# Fitting a minibinder to a TetR-family regulator

The binder covers a surface of helices and loops in which acidic side chains lie among hydrophobic patches. This surface belongs to a TetR-family transcriptional regulator from Micrococcales, and the binder is a three-helix protein of 68 residues.

Target sequence: MGRPSVKAERREQILAATARCVARVGLAGLTLEKVSAESGMSRGHIRHYVGNREDLVLALVQWEIGKDDELAGAENEPDSVPTMLDYLYGAPFSAPTDDNSVILELLNAARTNDDIRGAMLDGYTALRREIHAVLVANYPDADTDELWKRAYALLALAIGNAAMSDLDPATNFDAIVRQNGERLLEH

Starting binder: GRQQGAMYPLIRVIYGAKTAAKAKEWREKFRRYFEREGFLDERIEEIFEAQMARLDAKIRELEEEERR

Modelled complex:
Amino acid sequence: MGRPSVKAERREQILAATARCVARVGLAGLTLEKVSAESGMSRGHIRHYVGNREDLVLALVQWEIGKDDELAGAENEPDSVPTMLDYLYGAPFSAPTDDNSVILELLNAARTNDDIRGAMLDGYTALRREIHAVLVANYPDADTDELWKRAYALLALAIGNAAMSDLDPATNFDAIVRQNGERLLEH
Amino acid sequence: GRQQGAMYPLIRVIYGAKTAAKAKEWREKFRRYFEREGFLDERIEEIFEAQMARLDAKIRELEEEERR
């Protein structure tokens, strides 16, 4: 049974606690003291494993947008278009969770912080590339540049739905958005 | 986010698994993954359990096909 290093476990613990703090009090309310209380680790330990508040916020961005290599290779079948759409336009992506609210906080912060902006843009570009790869594999005769544009449209629709779901959690728009995502793939 | 993003490989297994044995292997990996981190909130846990129920249904389908 493999275990991550102590350093990796401590960073994970700190970053999960940081996410919970941001969901509760917003990014502006985040302090090392609150993360210390949430994680059970001293402020000195947090500084040792991650750094100061600025380092913590940037590490949180990377943690939120990062892929976990442990889950790589989950079935080596090509992603199907239904698989992709089920993810993008379903509860796993759109539900108004604390995880989603942290993303919204970071998107707002990106407007006035170039390091956050860069990291968030990198994450969304990586997701757009994943979407594009699915489209290229499933539409091999289509113009690759056109599929790149459609990947953006699919992603923008998914992000917009997630934000609206956060605003109006009593209404589920996933089916409507899924149908329109399917229309974005028609030629 | 991170925990919602981890649902994509899970959905990939639901759609793409070819054998019950492989699907069960991934079911245990996903269970261990979220058990180690702990869920950020109850909604993420509910979403995860819903996807795991779908994976369980896929496993039962594969087991039935394999018995034929």
């Amino acid at each position: 049974m493999g275990r991550p290093s102590v350093k990796a476990e401590r960073r994970e613990q700190i970053l999960a606690a940081t996410a919970r703090c941001v969901a509760r009090v917003g990014l502006a309310g985040l302090t090392l003291e609150k993360v210390s209380a949430e994680s059970g680790m001293s402020r000195g330990h947090i500084r040792h494993y991650v750094g100061n508040r600025e380092d913590l916020v940037l590490a949180l961005v990377q943690w939120e947008i990062g892929k976990d290599d442990e889950l790589a290779g989950a079935e080596n079948e090509p992603d199907s278009v239904p698989t992709m759409l089920d993810y993008l336009y379903g509860a796993p992506f759109s539900a108004p969770t604390d995880d989603n609210s942290v993303i919204l906080e970071l998107l707002n912060a990106a407007r006035t912080n170039d390091d956050i902006r860069g990291a968030m843009l990198d994450g969304y570009t990586a997701l757009r590339r994943e979407i594009h790869a699915v489209l290229v594999a499933n539409y091999p005769d289509a113009d690759t540049d056109e599929l790149w544009k459609r990947a953006y449209a699919l992603l923008a629709l998914a992000i917009g739905n997630a934000a609206m779901s956060d605003l109006d959690p009593a209404t589920n728009f996933d089916a409507i958005v899924r149908q329109n995502g399917e229309r974005l793939l028609e030629h | 986010g991170r925990q919602q993003g981890a649902m994509y490989p899970l959905i990939r297994v639901i759609y793409g698994a070819k054998t019950a044995a492989k699907a069960k292997e991934w079911r245990e990996k996903f269970r261990r993954y979220f058990e180690r981190e702990g869920f950020l909130d109850e909604r993420i846990e509910e979403i995860f359990e819903a996807q795991m129920a779908r994976l369980d249904a896929k496993i039962r389908e594969l087991e039935e096909e394999e018995r034929r």

All structures here are models, so every effect on binding is a prediction rather than a measurement. Each variant is built on and compared with the baseline, the best design so far.

## Variant 1

Problem: What does R2W/Q3M/R12Q/Y15R do in helix 1?

Solution: It causes a large predicted loss, with no reliable docking. Binder Arg2 originally forms salt bridges with target Glu12 and Asp68, and binder Arg12 with target Asp79. Removing both charges plausibly hurts on this acidic surface, though four mutations share the blame.

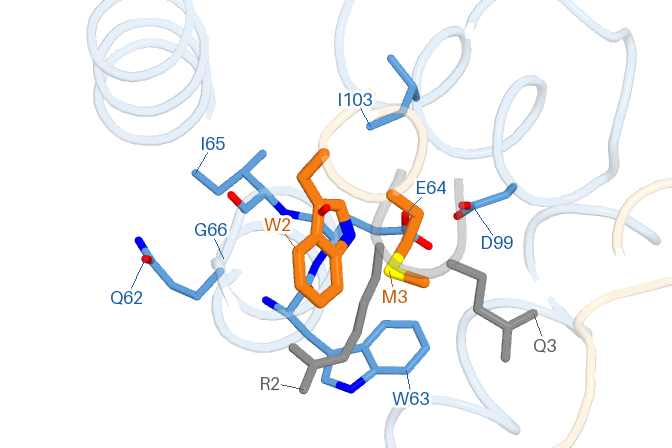
R2W and Q3M are overlaid on the earlier pose near target Trp63, Glu64 and Asp99, with old side chains gray, new ones orange and target residues blue. These views use one predicted model apiece and draw its polar contacts as dashes; the text counts only contacts that most of the models share.

## Variant 2

Problem: How does R2L/A6Q/P9K/I11E compare?

Solution: It is a poorer predicted binder. Binder Gln6 and Lys9 reach target Asp69, but Leu2 cannot keep the arginine's salt bridges. Binder Glu11 gives up isoleucine's packing against target Tyr87 and Pro92 and brings negative charge near Asp86.

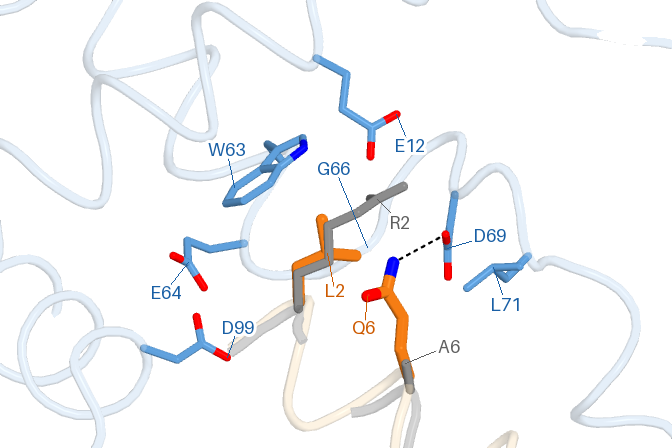
R2L and A6Q are shown with target Glu12, Trp63, Asp69 and Leu71.

## Variant 3

Problem: What follows from Q4M/Y15F?

Solution: Predicted binding is stronger, and this becomes the baseline. Binder Met4 sheds glutamine's side-chain hydrogen bonds but still lies against target Pro92, Thr97 and Asp99. Binder Phe15 loses a hydrogen bond to target Asp86 while keeping its ring on Pro82 and Thr83. Nonpolar groups may cost less to bury here.

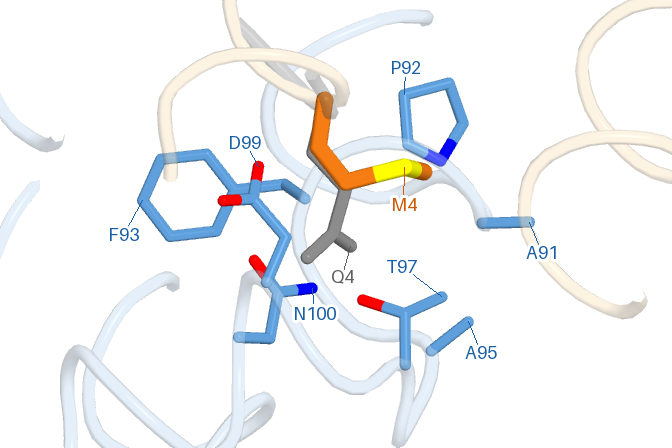
Q4M is shown with target Pro92, Thr97 and Asp99.

## Variant 4

Problem: How does I44K in helix 3 fare?

Solution: It brings a predicted gain and is carried forward. Binder Lys44 retains isoleucine's contact with target Thr97 and adds a salt bridge to Asp99, a likely source of the gain. The binder's N-terminus also rearranges, placing Met4 against target Ile65, Tyr124 and Leu127.

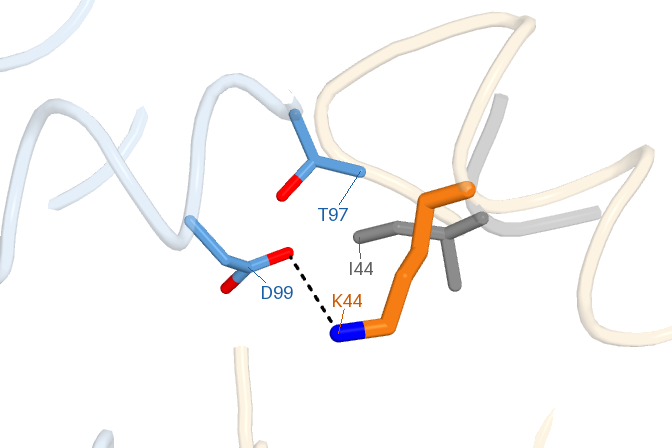
I44K is shown with target Thr97 and Asp99.

## Variant 5

Problem: What happens with M4L/G5R/Y8I/F15N?

Solution: The variant is far inferior by the score. Binder Arg5 pairs with target Glu130, but two aromatic rings disappear. Binder Ile8 keeps only target Tyr87 among tyrosine's partners, and Asn15 trades packing for hydrogen bonds to target Thr83 and Asp86. Binder Leu4 rests on target Pro92, away from methionine's site. Lost packing probably outweighs the polar additions.

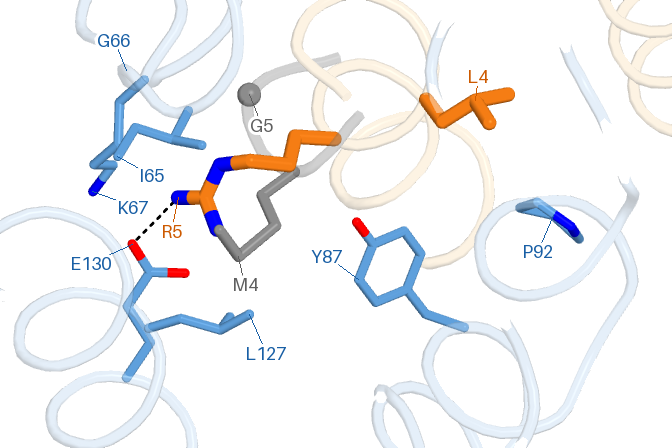
M4L and G5R are shown near target Ile65, Pro92 and Glu130, with the old binder overlaid on the new pose.

## Variant 6

Problem: What is the effect of F15L?

Solution: Predicted binding is weaker. Binder Leu15 still touches target Thr83 and Asp86 but misses Pro82. Aromatic rings often stack well on proline, so hydrophobicity alone may be insufficient.

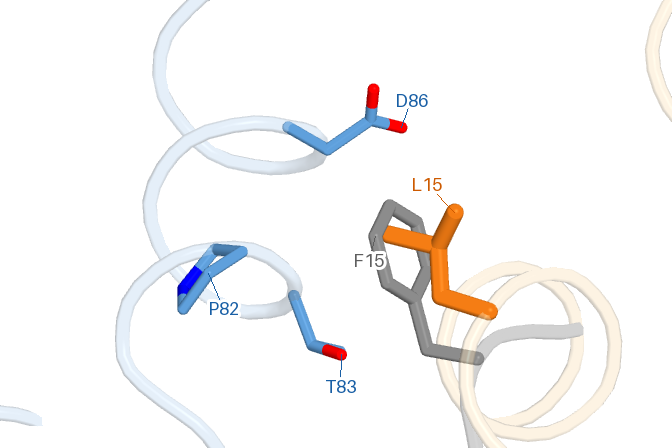
F15L is shown with target Pro82, Thr83 and Asp86.

## Variant 7

Problem: Where does F15Y rank?

Solution: It is inferior by the score. Binder Tyr15 covers the same target residues as phenylalanine but does not recover its hydrogen bond to Asp86. A hydroxyl without a target partner may be a liability. Binder Gly1 also loses its backbone hydrogen bond to target Asp99.

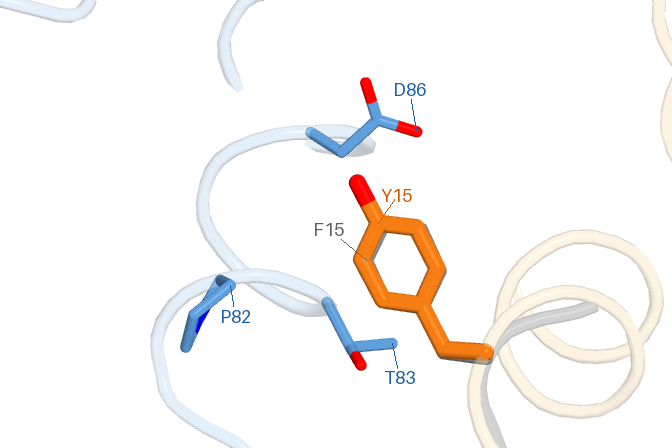
F15Y is shown beside target Pro82, Thr83 and Asp86.

## Variant 8

Problem: What does R54D do in helix 3?

Solution: A large predicted loss results. Binder Arg54 forms a salt bridge with target Asp86, whereas the short, acidic Asp54 makes no lasting contact. This single mutation suggests that the charge pair matters.

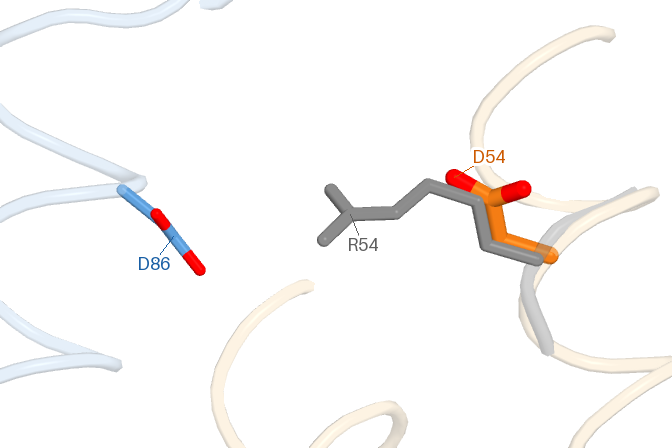
R54D is shown with target Asp86.

## Variant 9

Problem: How does Q3E/M4E/V13I/F30E perform?

Solution: It is a much poorer predicted binder, and its placement is uncertain. Three glutamates are added opposite an acidic target. Two replace hydrophobic binder residues, Met4 and Phe30, the latter from helix 2 and previously resting on target Leu71. Repulsion and lost packing are both plausible causes.

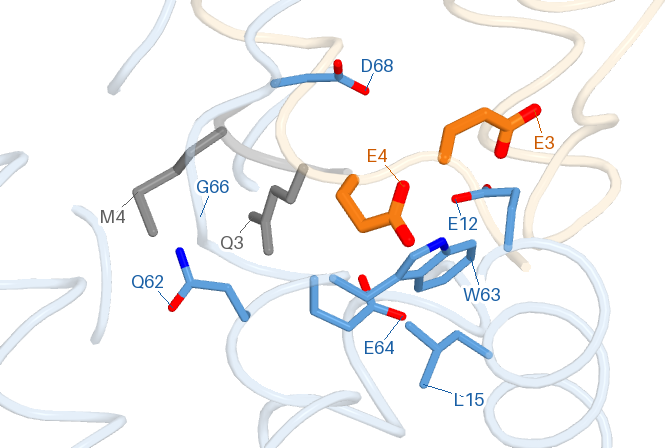
M4E and Q3E are overlaid on the earlier pose near target Glu12, Glu64 and Asp68.

## Variant 10

Problem: What comes of F15Y/A57E?

Solution: The pair gives a predicted loss. Binder Tyr15 again packs without a hydrogen bond to target Asp86, and neither alanine nor glutamate at binder position 57 holds a contact. F15Y alone also loses, so A57E need not be responsible.

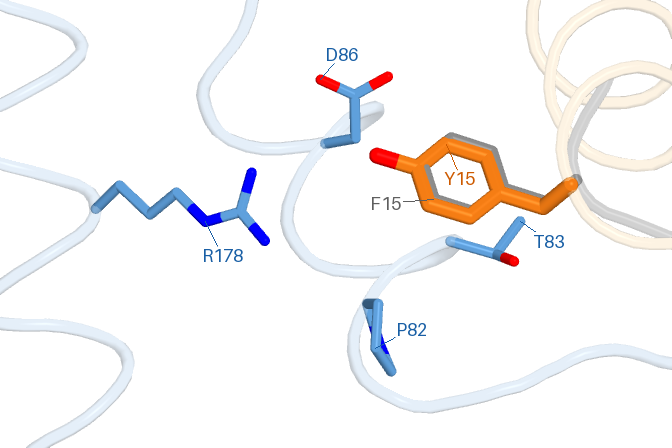
F15Y is shown with target Pro82, Thr83, Asp86 and Arg178.

## Variant 11

Problem: How does Y8K/R12L/W26Q/D41K change the picture?

Solution: Predicted binding is far weaker, with no dependable pose. In the baseline, binder Tyr8 and Arg12 engage target Asp79, Trp26 covers target Leu71, Gly73 and Ala74, and Asp41 bonds to the backbone of target Asp98. All these sites change together, obscuring individual effects.

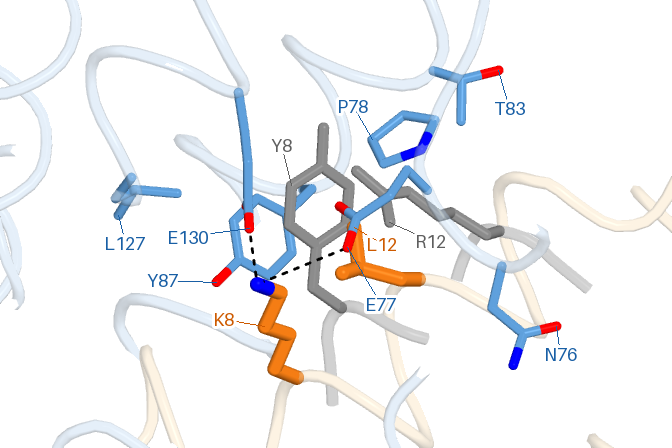
Y8K and R12L are shown near target Thr83, Tyr87 and Glu130.

## Variant 12

Problem: What does M4Q/L40E yield?

Solution: This is a poorer predicted binder. Binder Gln4 leaves methionine's hydrophobic site and bonds to the target backbone at Tyr87 and Phe93. In the binder loop, Glu40 loses leucine's packing on target Ala19 and approaches Glu12 and Asp99, where repulsion is likely.

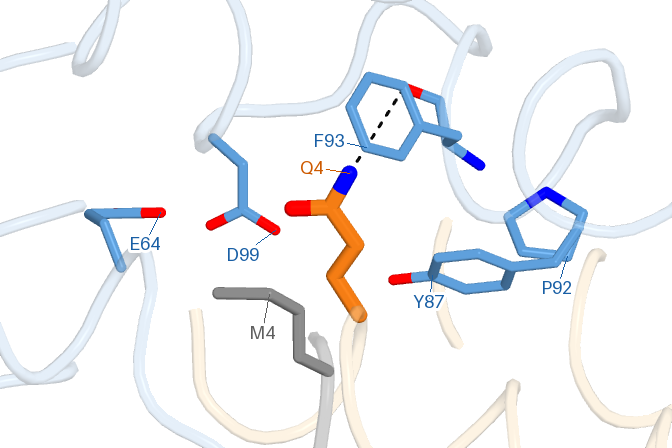
M4Q is shown near target Tyr87 and Phe93, with the old binder overlaid on the new pose.

## Variant 13

Problem: What is the outcome of R2A/M4F/F15L/D41Q?

Solution: It suffers a large predicted loss, and the docking is unresolved. Binder Ala2 cannot reproduce arginine's salt bridge to target Glu12, F15L is already unfavorable alone, and binder Asp41 is replaced at its contact with target Asp98. The effect of M4F cannot be separated from these.

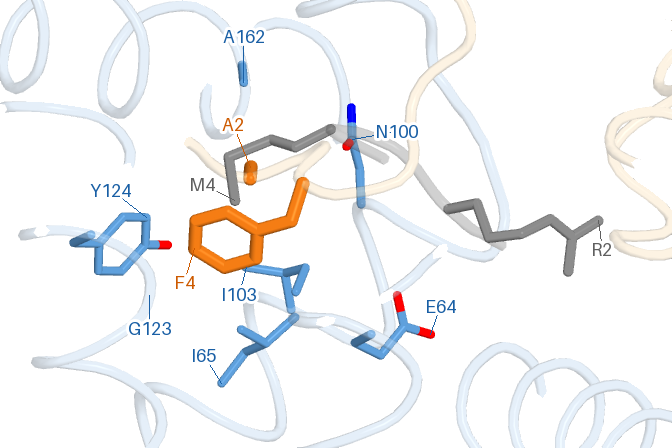
M4F and R2A are shown near target Glu64, Ile65 and Tyr124.

## Variant 14

Problem: How does F15Y/R43K/K44S/E65R measure up?

Solution: It is superior by the score and becomes the baseline. Here binder Tyr15 does hydrogen-bond to target Asp86, and Arg2 regains contacts with target Trp63 and Glu64. Binder Met4 returns to target Pro92 and Thr97.

However, binder Lys43 loses arginine's hold on target Pro96, and Ser44 gives up the salt bridge to target Asp99. Binder Arg65 makes no stable contact, although its positive charge may suit the acidic target. No one mutation can be credited.

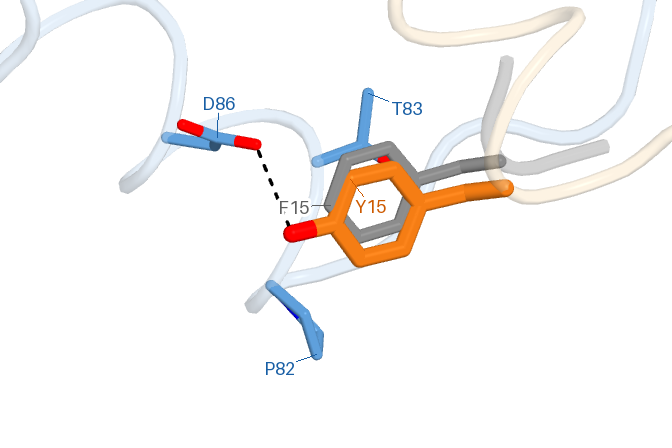
F15Y is shown against target Pro82, Thr83 and Asp86.

## Variant 15

Problem: What does R2N/P9Y do?

Solution: It weakens predicted binding. Binder Tyr9 extends proline's contact with target Ala74 to Leu71 and Glu75, but Asn2 only grazes target Trp63 and Glu64. Losing arginine's salt bridges and hydrogen bonds probably costs more than the ring adds.

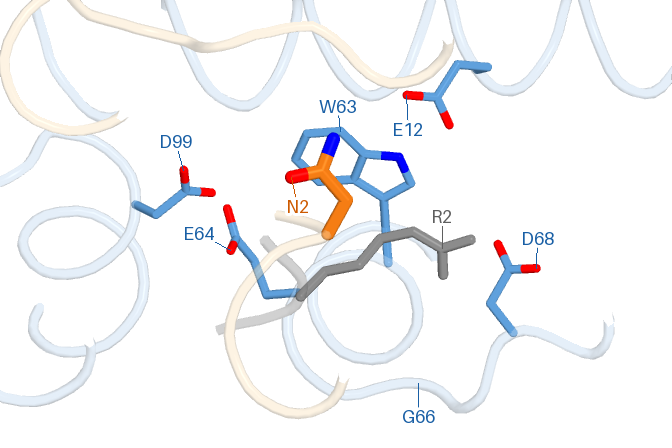
R2N is shown with target Glu12, Trp63, Glu64 and Asp68.

## Variant 16

Problem: How does Y8M turn out?

Solution: The result is a predicted loss. Binder Met8 still packs against target Asp79, Thr83 and Tyr87, but loses Met84, Leu127 and the hydrogen bond to Asp79. Tyrosine's broad ring and polar tip appear to fit this mixed site better.

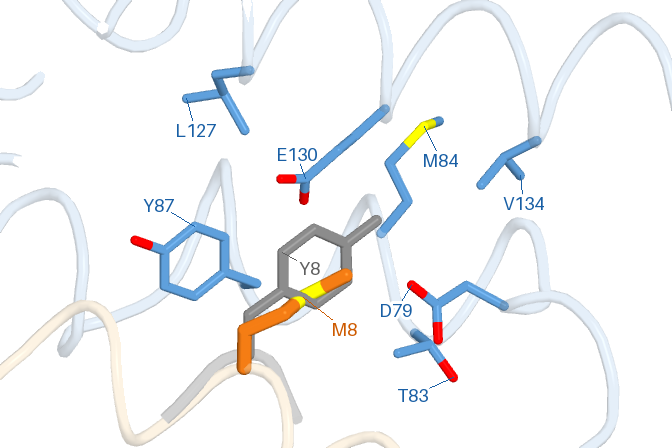
Y8M is shown with target Asp79, Met84, Tyr87 and Leu127.

## Variant 17

Problem: What is the consequence of D41A in the loop before helix 3?

Solution: It is far inferior by the score, and no convincing pose emerges. Although binder Asp41 lies near the like charge of target Asp98, it hydrogen-bonds to that residue's backbone and packs against Thr97. These contacts, or a role in shaping the binder loop, may outweigh the repulsion.

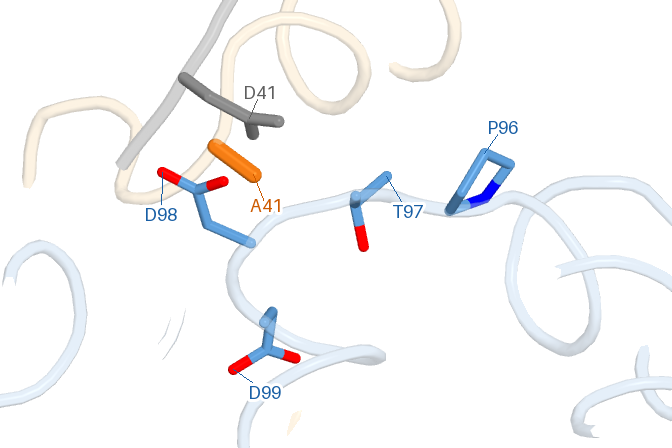
D41A is overlaid on the earlier pose near target Thr97 and Asp98.

## Variant 18

Problem: What results from G1F/Y15R?

Solution: Predicted binding is much weaker, and the binder cannot be placed with confidence. A bulky ring may disturb the backbone hydrogen bond from binder Gly1 to target Asp99. Binder Arg15 also removes the ring that covers target Pro82. Either mutation could be responsible.

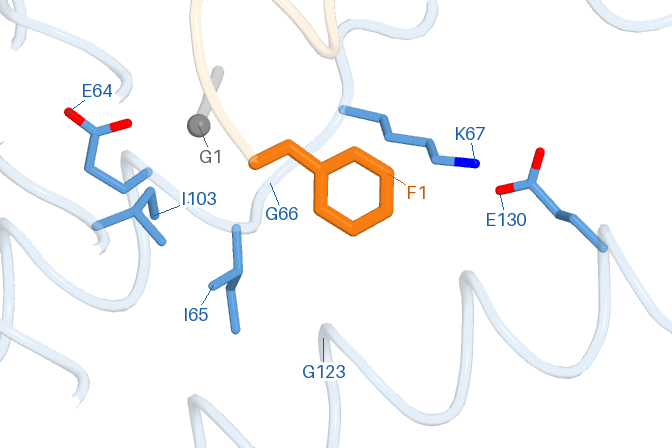
G1F is overlaid on the earlier pose near target Glu64, Ile65 and Ile103.

## What the target wants

Variant 14 is the best overall, a far better predicted binder than the start, with a confidently modeled interface. Its net mutations are Q4M/R43K/I44S/E65R, since position 15 returns to tyrosine.

Final binder: GRQMGAMYPLIRVIYGAKTAAKAKEWREKFRRYFEREGFLDEKSEEIFEAQMARLDAKIRELEERERR

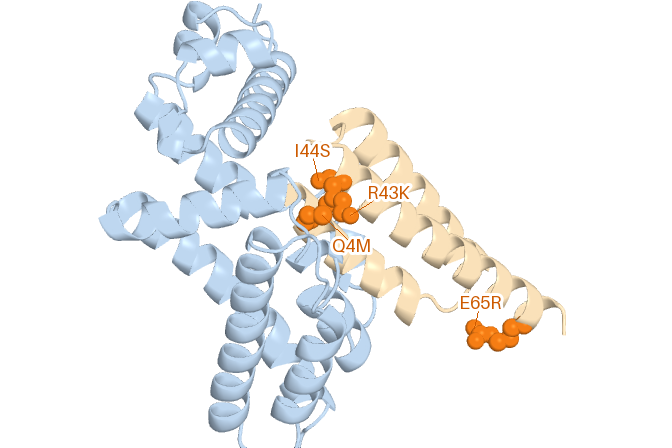
The final complex shows the target in pale blue, the binder in pale orange and side chains that differ from the start as orange spheres.

The predictions favor positive side chains facing the target's acids: binder Arg54 at target Asp86 and, on evidence from combined mutations, Arg2 at Glu12 and Asp68, and Arg12 at Asp79. They favor tyrosine at binder position 8 and an aromatic ring at 15, where tyrosine appears useful only when its hydroxyl reaches target Asp86. Hydrophobic binder residues Met4, Ile11, Trp26, Phe30 and Leu40 supply further packing, though none is tested alone.

The models argue against stripping these rings or arginines and against adding acids near the target's own. Binder Asp41, with its hydrogen bond to the target backbone, is an acid they favor keeping.